Fitting an antibody Fv to a PAE0736-like domain from Thermoproteus

The surface this antibody covered was built around a helix bearing an aspartate and a tyrosine, with a loop and a strand on one side and a second helical patch on the other. It belonged to a PAE0736-like N-terminal domain-containing protein from Thermoproteus, and the sequence used may be just one domain of that protein.

Target sequence: MAVILATTIGGKEAAIARDLCDCLYGQGDTAVVCEPISPGVFYAKFSDKSVLDRCLSMKYFKAMIKRVELYDGVSDSAPSQGYSRARRVGKYIFIKF

Starting Fv: VH: QVQLVQSGAEVKKPGSSVKVSCKASGGPSGFFGISWVRQAPGQGLEWMGWINSLRGKTNYAQKFQGRVIITADESSNTAYMELNSLKSEDTAVYYCAKNGGGFVKKGGKTVNEQTLIWGQGTMVTVSS VL: DIVLTQTPLSLPVSLGDQASISCRSSQSLLHSNGNNYLHWYLQKPGQSPKLLIYKASNRASGVPDRFSGSGSGTDFTLKISRVEAEDLGVYFCSQMLNVKQITFGAGTKLELK

The predicted pose of the binder on its target:
Amino acid sequence: MAVILATTIGGKEAAIARDLCDCLYGQGDTAVVCEPISPGVFYAKFSDKSVLDRCLSMKYFKAMIKRVELYDGVSDSAPSQGYSRARRVGKYIFIKF
Amino acid sequence: QVQLVQSGAEVKKPGSSVKVSCKASGGPSGFFGISWVRQAPGQGLEWMGWINSLRGKTNYAQKFQGRVIITADESSNTAYMELNSLKSEDTAVYYCAKNGGGFVKKGGKTVNEQTLIWGQGTMVTVSS
Amino acid sequence: DIVLTQTPLSLPVSLGDQASISCRSSQSLLHSNGNNYLHWYLQKPGQSPKLLIYKASNRASGVPDRFSGSGSGTDFTLKISRVEAEDLGVYFCSQMLNVKQITFGAGTKLELK
């Protein structure tokens, strides 16, 4: 599975995260996880990039989501090594290998 | 919170068709998965089919293949189920159900409940 | 297709009894993420099904703690520790491992002796 870190208008992150996971789940991604992290920020863990891109192409998501950054994983603890990029947001660390 | 409101009860003659509507409110339109499930009097739940309202892609139960047409109108946030060549054994309550759910807070985490949100049901009676 | 077999189909009880309902799946419902995509619903006469238990063991919001779900893979159980009058009705298991083709057990009628 892969992860996106997404930015929205503050106060709407929970609703938009729910809506994105409903879209991904409705497309057959049974194991999606979407969690608001902080004002205007949520992450989504997903299985299929083409499905994610179809959801994100909707007018609603284009209007409501400001930024999307692709990562290979998310963890609540720092990994040892074997990554090229790590970004901390709240209690989570987003990792690119 | 998403709500599903279905069209009213119908009485039909054998050989005719019925088209039941299901309108979603309280959420964005055009990307919900909608399932149709029926229940004959005193019987269990029988899945009929599903539509991806974003793409119009459908999947039908083999039993209903060729008789059921499921469609969606993104602009009105409404899904439809049409059942053709009605017989008396098609007498049932017809439900629409949305794939998805909402967030609830449990133990300092936000938990996403991804199951079914059900419409109120539409009674379809087929009799001569 | 994933077939769900419920037993028993009828479960007569007295109020205060413990009740146990089984659901067996023809295929594993365990996802590689560790979750079992098996849900339990209660349907009362004239009503839509109401969610009781999701992902095998999690109580839905507002469901009393006398309801518990257990099991993994192909074998699942719903238990009611002390049956109350409002618990009477028909219980269905359902799988959503494949959200594009949902299947249901035949139902178990929980009724008074």

The structures and all effects on binding were predicted by computer, not measured. Antibody residues are labelled VH or VL and numbered sequentially along each chain.

In the starting model, VH Lys98 formed a salt bridge with target Asp22, and VH Phe31 lay against target Asp19, Asp22, Cys23, Met58 and Phe61. Both chains gathered around target Tyr25, while VL reached the target loop at Thr30. Each round was compared with the best design so far, the working design.

Round 1. VH Gly33Asn and VH Leu54Ser together scored far below the starting design. Gly33 in CDR-H1 had grazed target Gly26, and Leu54 in CDR-H2 had rested on target Gln27, Arg54 and Met58. The mutant could not be placed reliably on the target. Crowding at 33 or lost hydrophobic contact at 54 could have been responsible.

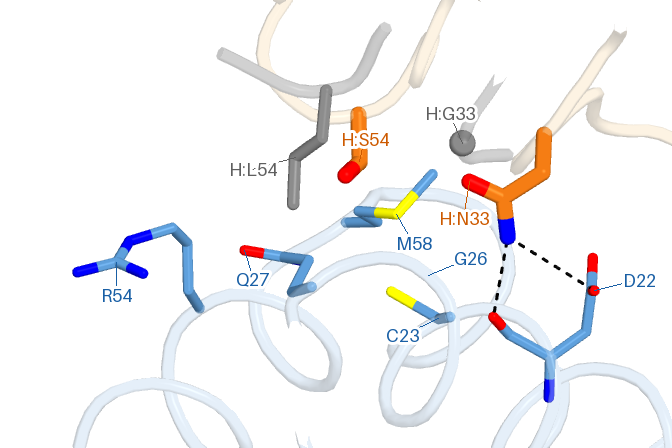
VH Gly33Asn and Leu54Ser near target Gly26, Gln27, Arg54 and Met58, with old side chains gray, new ones orange and target residues blue. Each close-up shows one of several predicted models, with close polar atoms joined by dashes; the discussion ignores those that don't recur across predictions.

Round 2. VH Phe103Asn, in CDR-H3, left the score about level. The ring had packed against target Ala17, Arg18 and Cys34. Asparagine instead lay along the target strand, touching Val33 and hydrogen bonding with the backbone of Val32 and Cys34. The new polar contacts may have offset the lost packing, but the mutation was not kept.

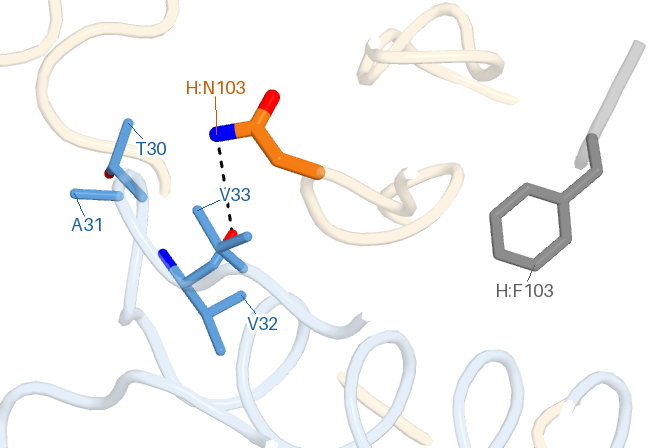
VH Phe103Asn by target Val32 and Val33, with the old binder laid onto the new pose.

Round 3. VH Gly33Ile scored below the working design. Glycine's light touch on target Gly26 gave way to a model with no dependable binding position. With only this residue changed, the result suggested too little room for a branched side chain, or a loop that needed glycine's flexibility.

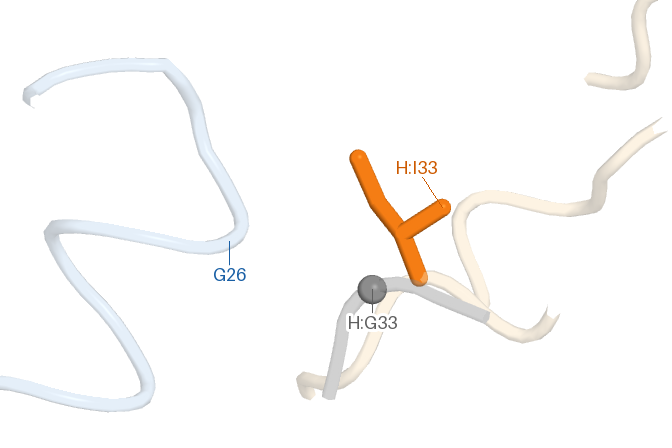
VH Gly33Ile beside target Gly26.

Round 4. With VH Phe31Leu, the score hardly moved. Leucine held none of the ring's contacts steadily, including those with target Asp22, Met58 and Phe61, and VH Phe103 lost contact with target Ala17 and Cys34. The contacts did not explain why this cost so little. Phe31 stayed.

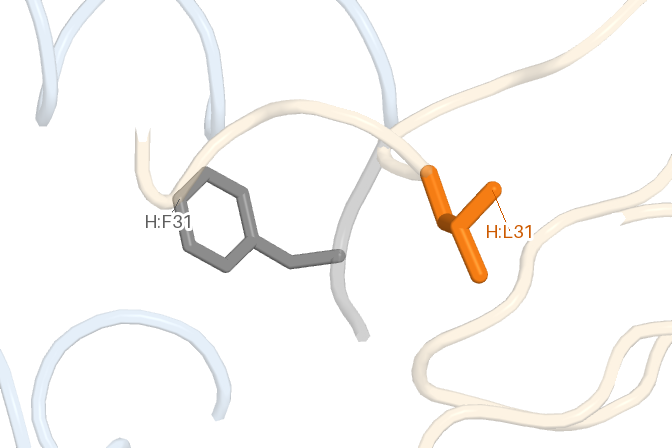
VH Phe31Leu with the old binder laid onto the new pose and no target residue close enough to draw.

Round 5. VL Val99His, in CDR-L3, came in below the working design. Valine had nestled against target Tyr25 and Gly28, whereas the histidine version had no trustworthy pose. A larger, more polar ring may have fitted poorly so close to the target backbone.

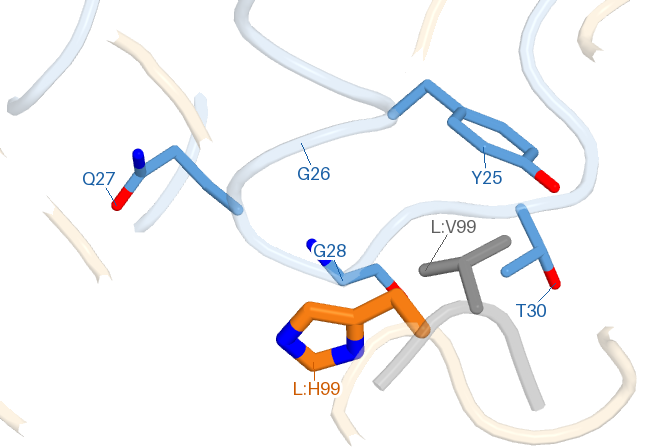
VL Val99His near target Tyr25, Gly28 and Thr30.

Round 6. VH Ser29Glu also scored below the working design. This CDR-H1 serine had only brushed target Met58, and with glutamate the placement of the Fv became uncertain. Such a faint original contact offered no clear reason for the drop.

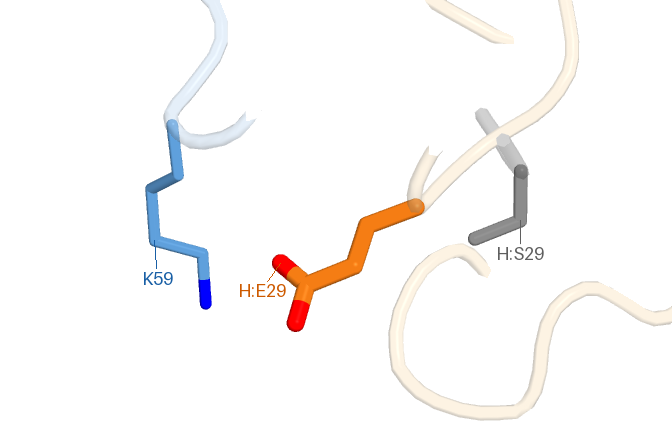
VH Ser29Glu near target Lys59.

Round 7. VH Gly101Ile scored above the working design and replaced it. The CDR-H3 glycine had offered a backbone hydrogen bond to target Asp22, while isoleucine packed against both Cys21 and Asp22. Elsewhere, VH Gln114 gained a hydrogen bond to the backbone of target Thr30, and VH Phe103 reached target Pro36. The new side chain probably filled vacant space along the helix.

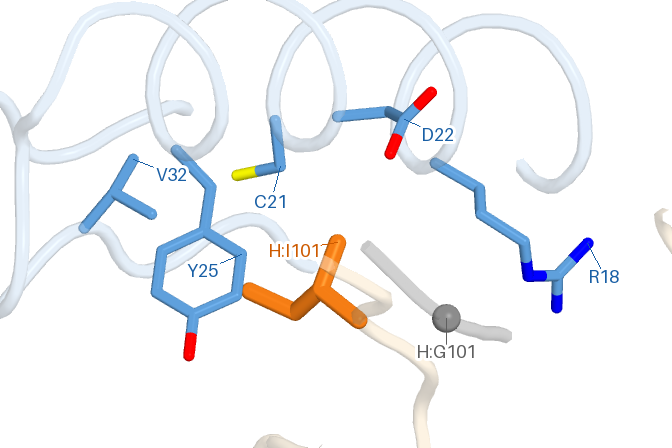
VH Gly101Ile among target Arg18, Cys21, Asp22 and Tyr25.

Round 8. The pair VH Asn99Asp and VL Tyr37Lys fell far below the working design. At 99, in CDR-H3, aspartate still packed on and hydrogen bonded to target Tyr25 but no longer touched Gly26. At 37, in CDR-L1, lysine scarcely reached target Thr30, which tyrosine had covered. VH Gln114 and VL Leu97 also lost their hydrogen bonds to Thr30, although VL His31 gained one. Either new charge might have unsettled this largely neutral patch.

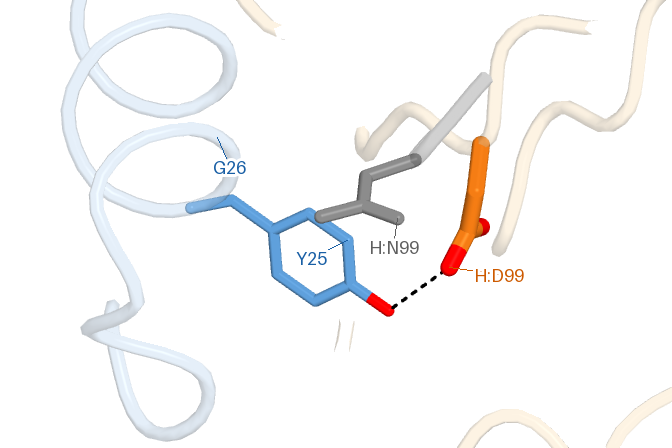
VH Asn99Asp beside target Tyr25 and Gly26.

Round 9. VH Phe32Tyr scored about even with the working design and was set aside. This CDR-H1 ring kept its contacts with target Asp22, Cys23 and Met58 and added Gly26. The extra hydroxyl seemed to fit without contributing much.

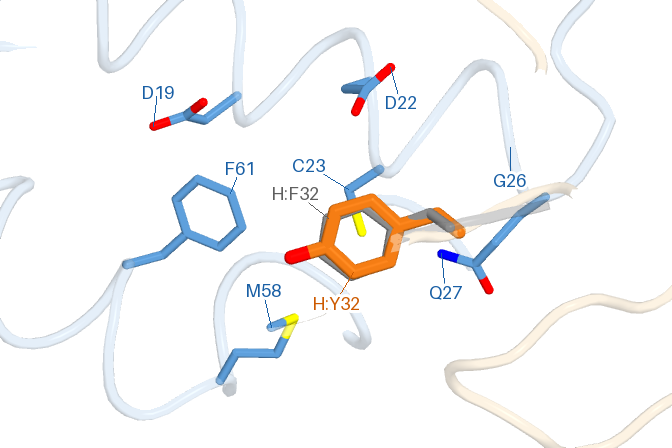
VH Phe32Tyr near target Asp22, Cys23, Gly26 and Met58.

Round 10. VH Phe103Ile lifted the score above the working design and was carried forward. Isoleucine touched the same target residues as phenylalanine: Ala17, Arg18, Cys34 and Pro36. Nearby, VH Ile101 gained a backbone hydrogen bond to target Arg18. A more compact hydrophobic group may have seated the loop better between helix and strand.

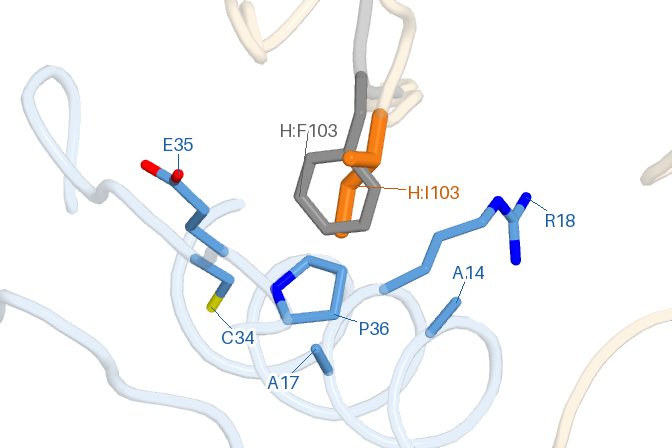
VH Phe103Ile among target Ala17, Arg18, Cys34 and Pro36.

Round 11. Combining VH Phe31Tyr with VH Gly33Thr put the score below the working design. Phe31 had no stable target contact at this stage, and neither did tyrosine. Threonine pressed on target Gly26, while VH Asn99 and Ile101 lost their hydrogen bonds to target Tyr25 and Arg18, respectively. Crowding at 33 would agree with round 3, though the tyrosine could have contributed.

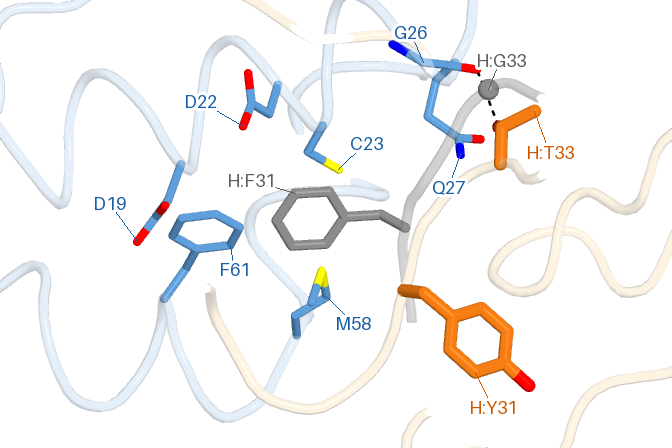
VH Phe31Tyr and Gly33Thr near target Asp22, Gly26, Met58 and Phe61.

Round 12. VH Asn99Phe made no real difference to the score and was dropped. Phenylalanine preserved the packing on target Tyr25 and Gly26 but gave up asparagine's hydrogen bond to the Tyr25 backbone. That bond appeared dispensable, at least with a ring in its place.

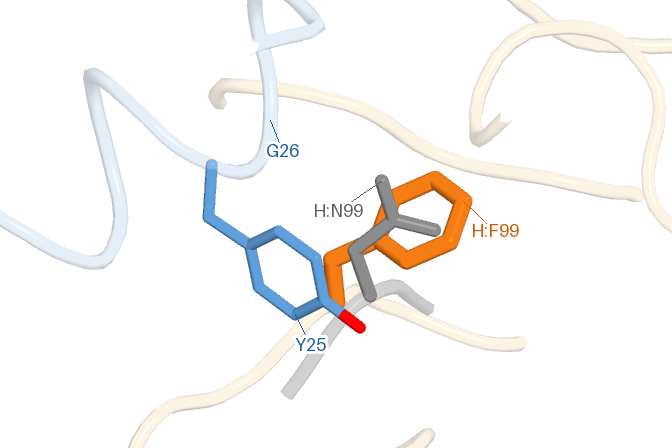
VH Asn99Phe against target Tyr25 and Gly26.

Round 13. VH Ile103Val with VH Asn112Asp, both in CDR-H3, scored far below the working design. Valine left isoleucine's site for the target strand, touching Val33 and pairing backbones with Val32 and Cys34. Aspartate traded a hydrogen bond to the target Cys34 backbone for a salt bridge with target Arg18, and VH Ile101 came off target Cys21. The loop seemed to have rearranged unfavorably despite the new charge pair, but neither mutation was tested alone.

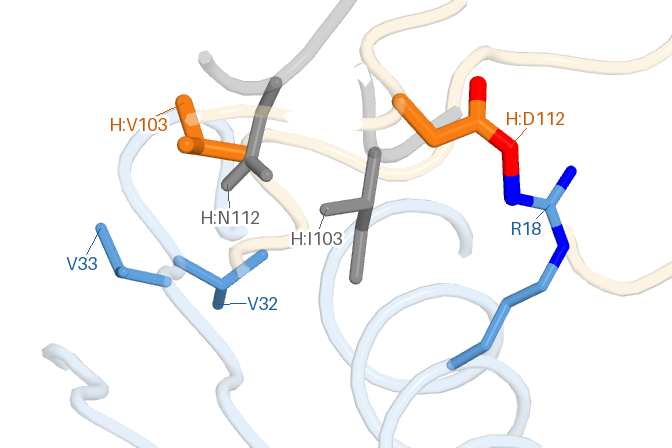
VH Ile103Val and Asn112Asp near target Arg18, Val32 and Val33, with the old binder laid onto the new pose.

Round 14. The score was essentially unchanged by VL Tyr37Phe, so tyrosine remained. Phenylalanine still covered target Thr30 and also touched Ala31, suggesting that the hydroxyl added little to the ring's contribution.

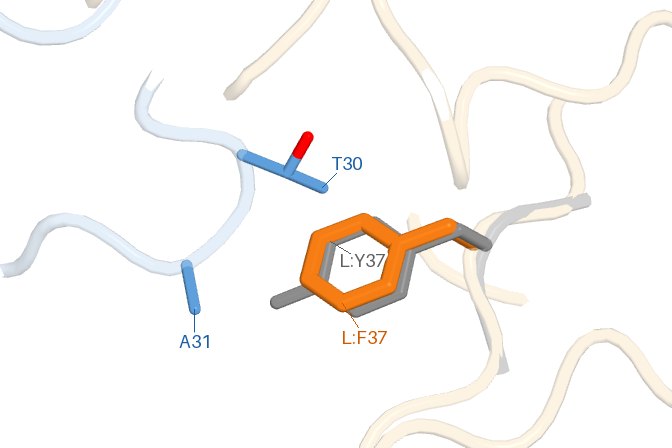
VL Tyr37Phe beside target Thr30 and Ala31.

Round 15. VH Asn52Ser plus VH Gly100Ser scored above the working design and took its place. In CDR-H2, Ser52 hydrogen bonded to target Gln27, which asparagine by then had merely packed against. In CDR-H3, Ser100 skimmed target Asp22 as well as the Tyr25 that glycine had grazed. VH Arg55 also drew away from target Arg54, plausibly easing repulsion between positive charges. The credit could not be divided between the serines.

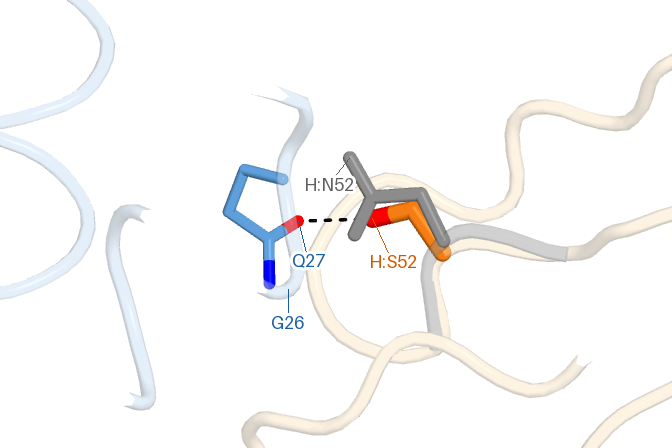
VH Asn52Ser beside target Gly26 and Gln27.

Round 16. VH Asn99His scored on a par with the working design and was not adopted. Histidine leaned on target Tyr25 as asparagine had, and VH Ile101 gained contact with that tyrosine too. As in round 12, a ring seemed tolerable here but no more useful.

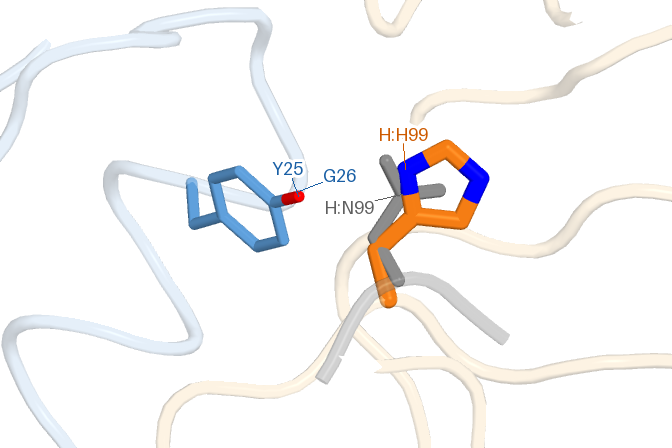
VH Asn99His next to target Tyr25 and Gly26.

The best design overall came from round 15 and carried VH Asn52Ser, Gly100Ser, Gly101Ile and Phe103Ile. It scored far above the start, with a confidently predicted interface.

Final Fv: VH: QVQLVQSGAEVKKPGSSVKVSCKASGGPSGFFGISWVRQAPGQGLEWMGWISSLRGKTNYAQKFQGRVIITADESSNTAYMELNSLKSEDTAVYYCAKNSIGIVKKGGKTVNEQTLIWGQGTMVTVSS VL: DIVLTQTPLSLPVSLGDQASISCRSSQSLLHSNGNNYLHWYLQKPGQSPKLLIYKASNRASGVPDRFSGSGSGTDFTLKISRVEAEDLGVYFCSQMLNVKQITFGAGTKLELK

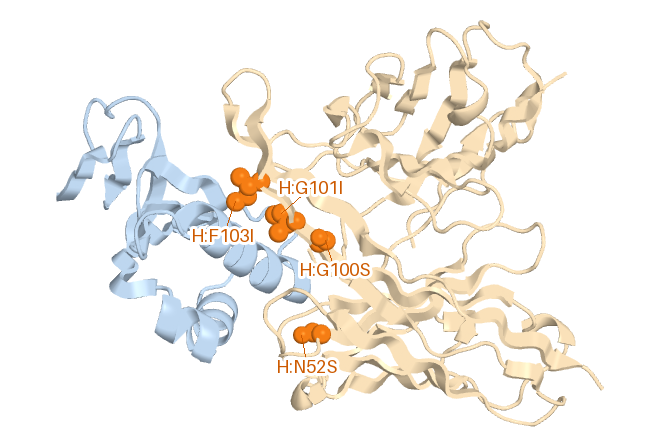
The final complex, with the target pale blue, the binder pale orange and side chains that differ from the start shown as orange spheres.

For this target, the predictions favor branched hydrophobic side chains in CDR-H3: isoleucine at VH 101 against target Cys21 and Asp22, and at VH 103 against target Ala17, Arg18, Cys34 and Pro36. They also favor serines at VH 52 and 100, taken as a pair, with the former hydrogen bonding to target Gln27.

The rest of the modelled interface rested on the VH Lys98 salt bridge to target Asp22, VH Phe31 and Leu54 around target Met58, and VH Asn112, VH Gln114 and VL Leu97 bonding to the target backbone. Of these, only Phe31 was varied alone, and leucine did about as well. Around target Tyr25 and Thr30, the models favor a compact valine at VL 99 and accept phenylalanine or tyrosine at VL 37 and asparagine, phenylalanine or histidine at VH 99.

The predictions argue against replacing the glycine at VH 33, and against glutamate at VH 29 or histidine at VL 99. They also disfavor VH Asp99 with VL Lys37, and VH Val103 with VH Asp112, even though the latter pair made a new salt bridge.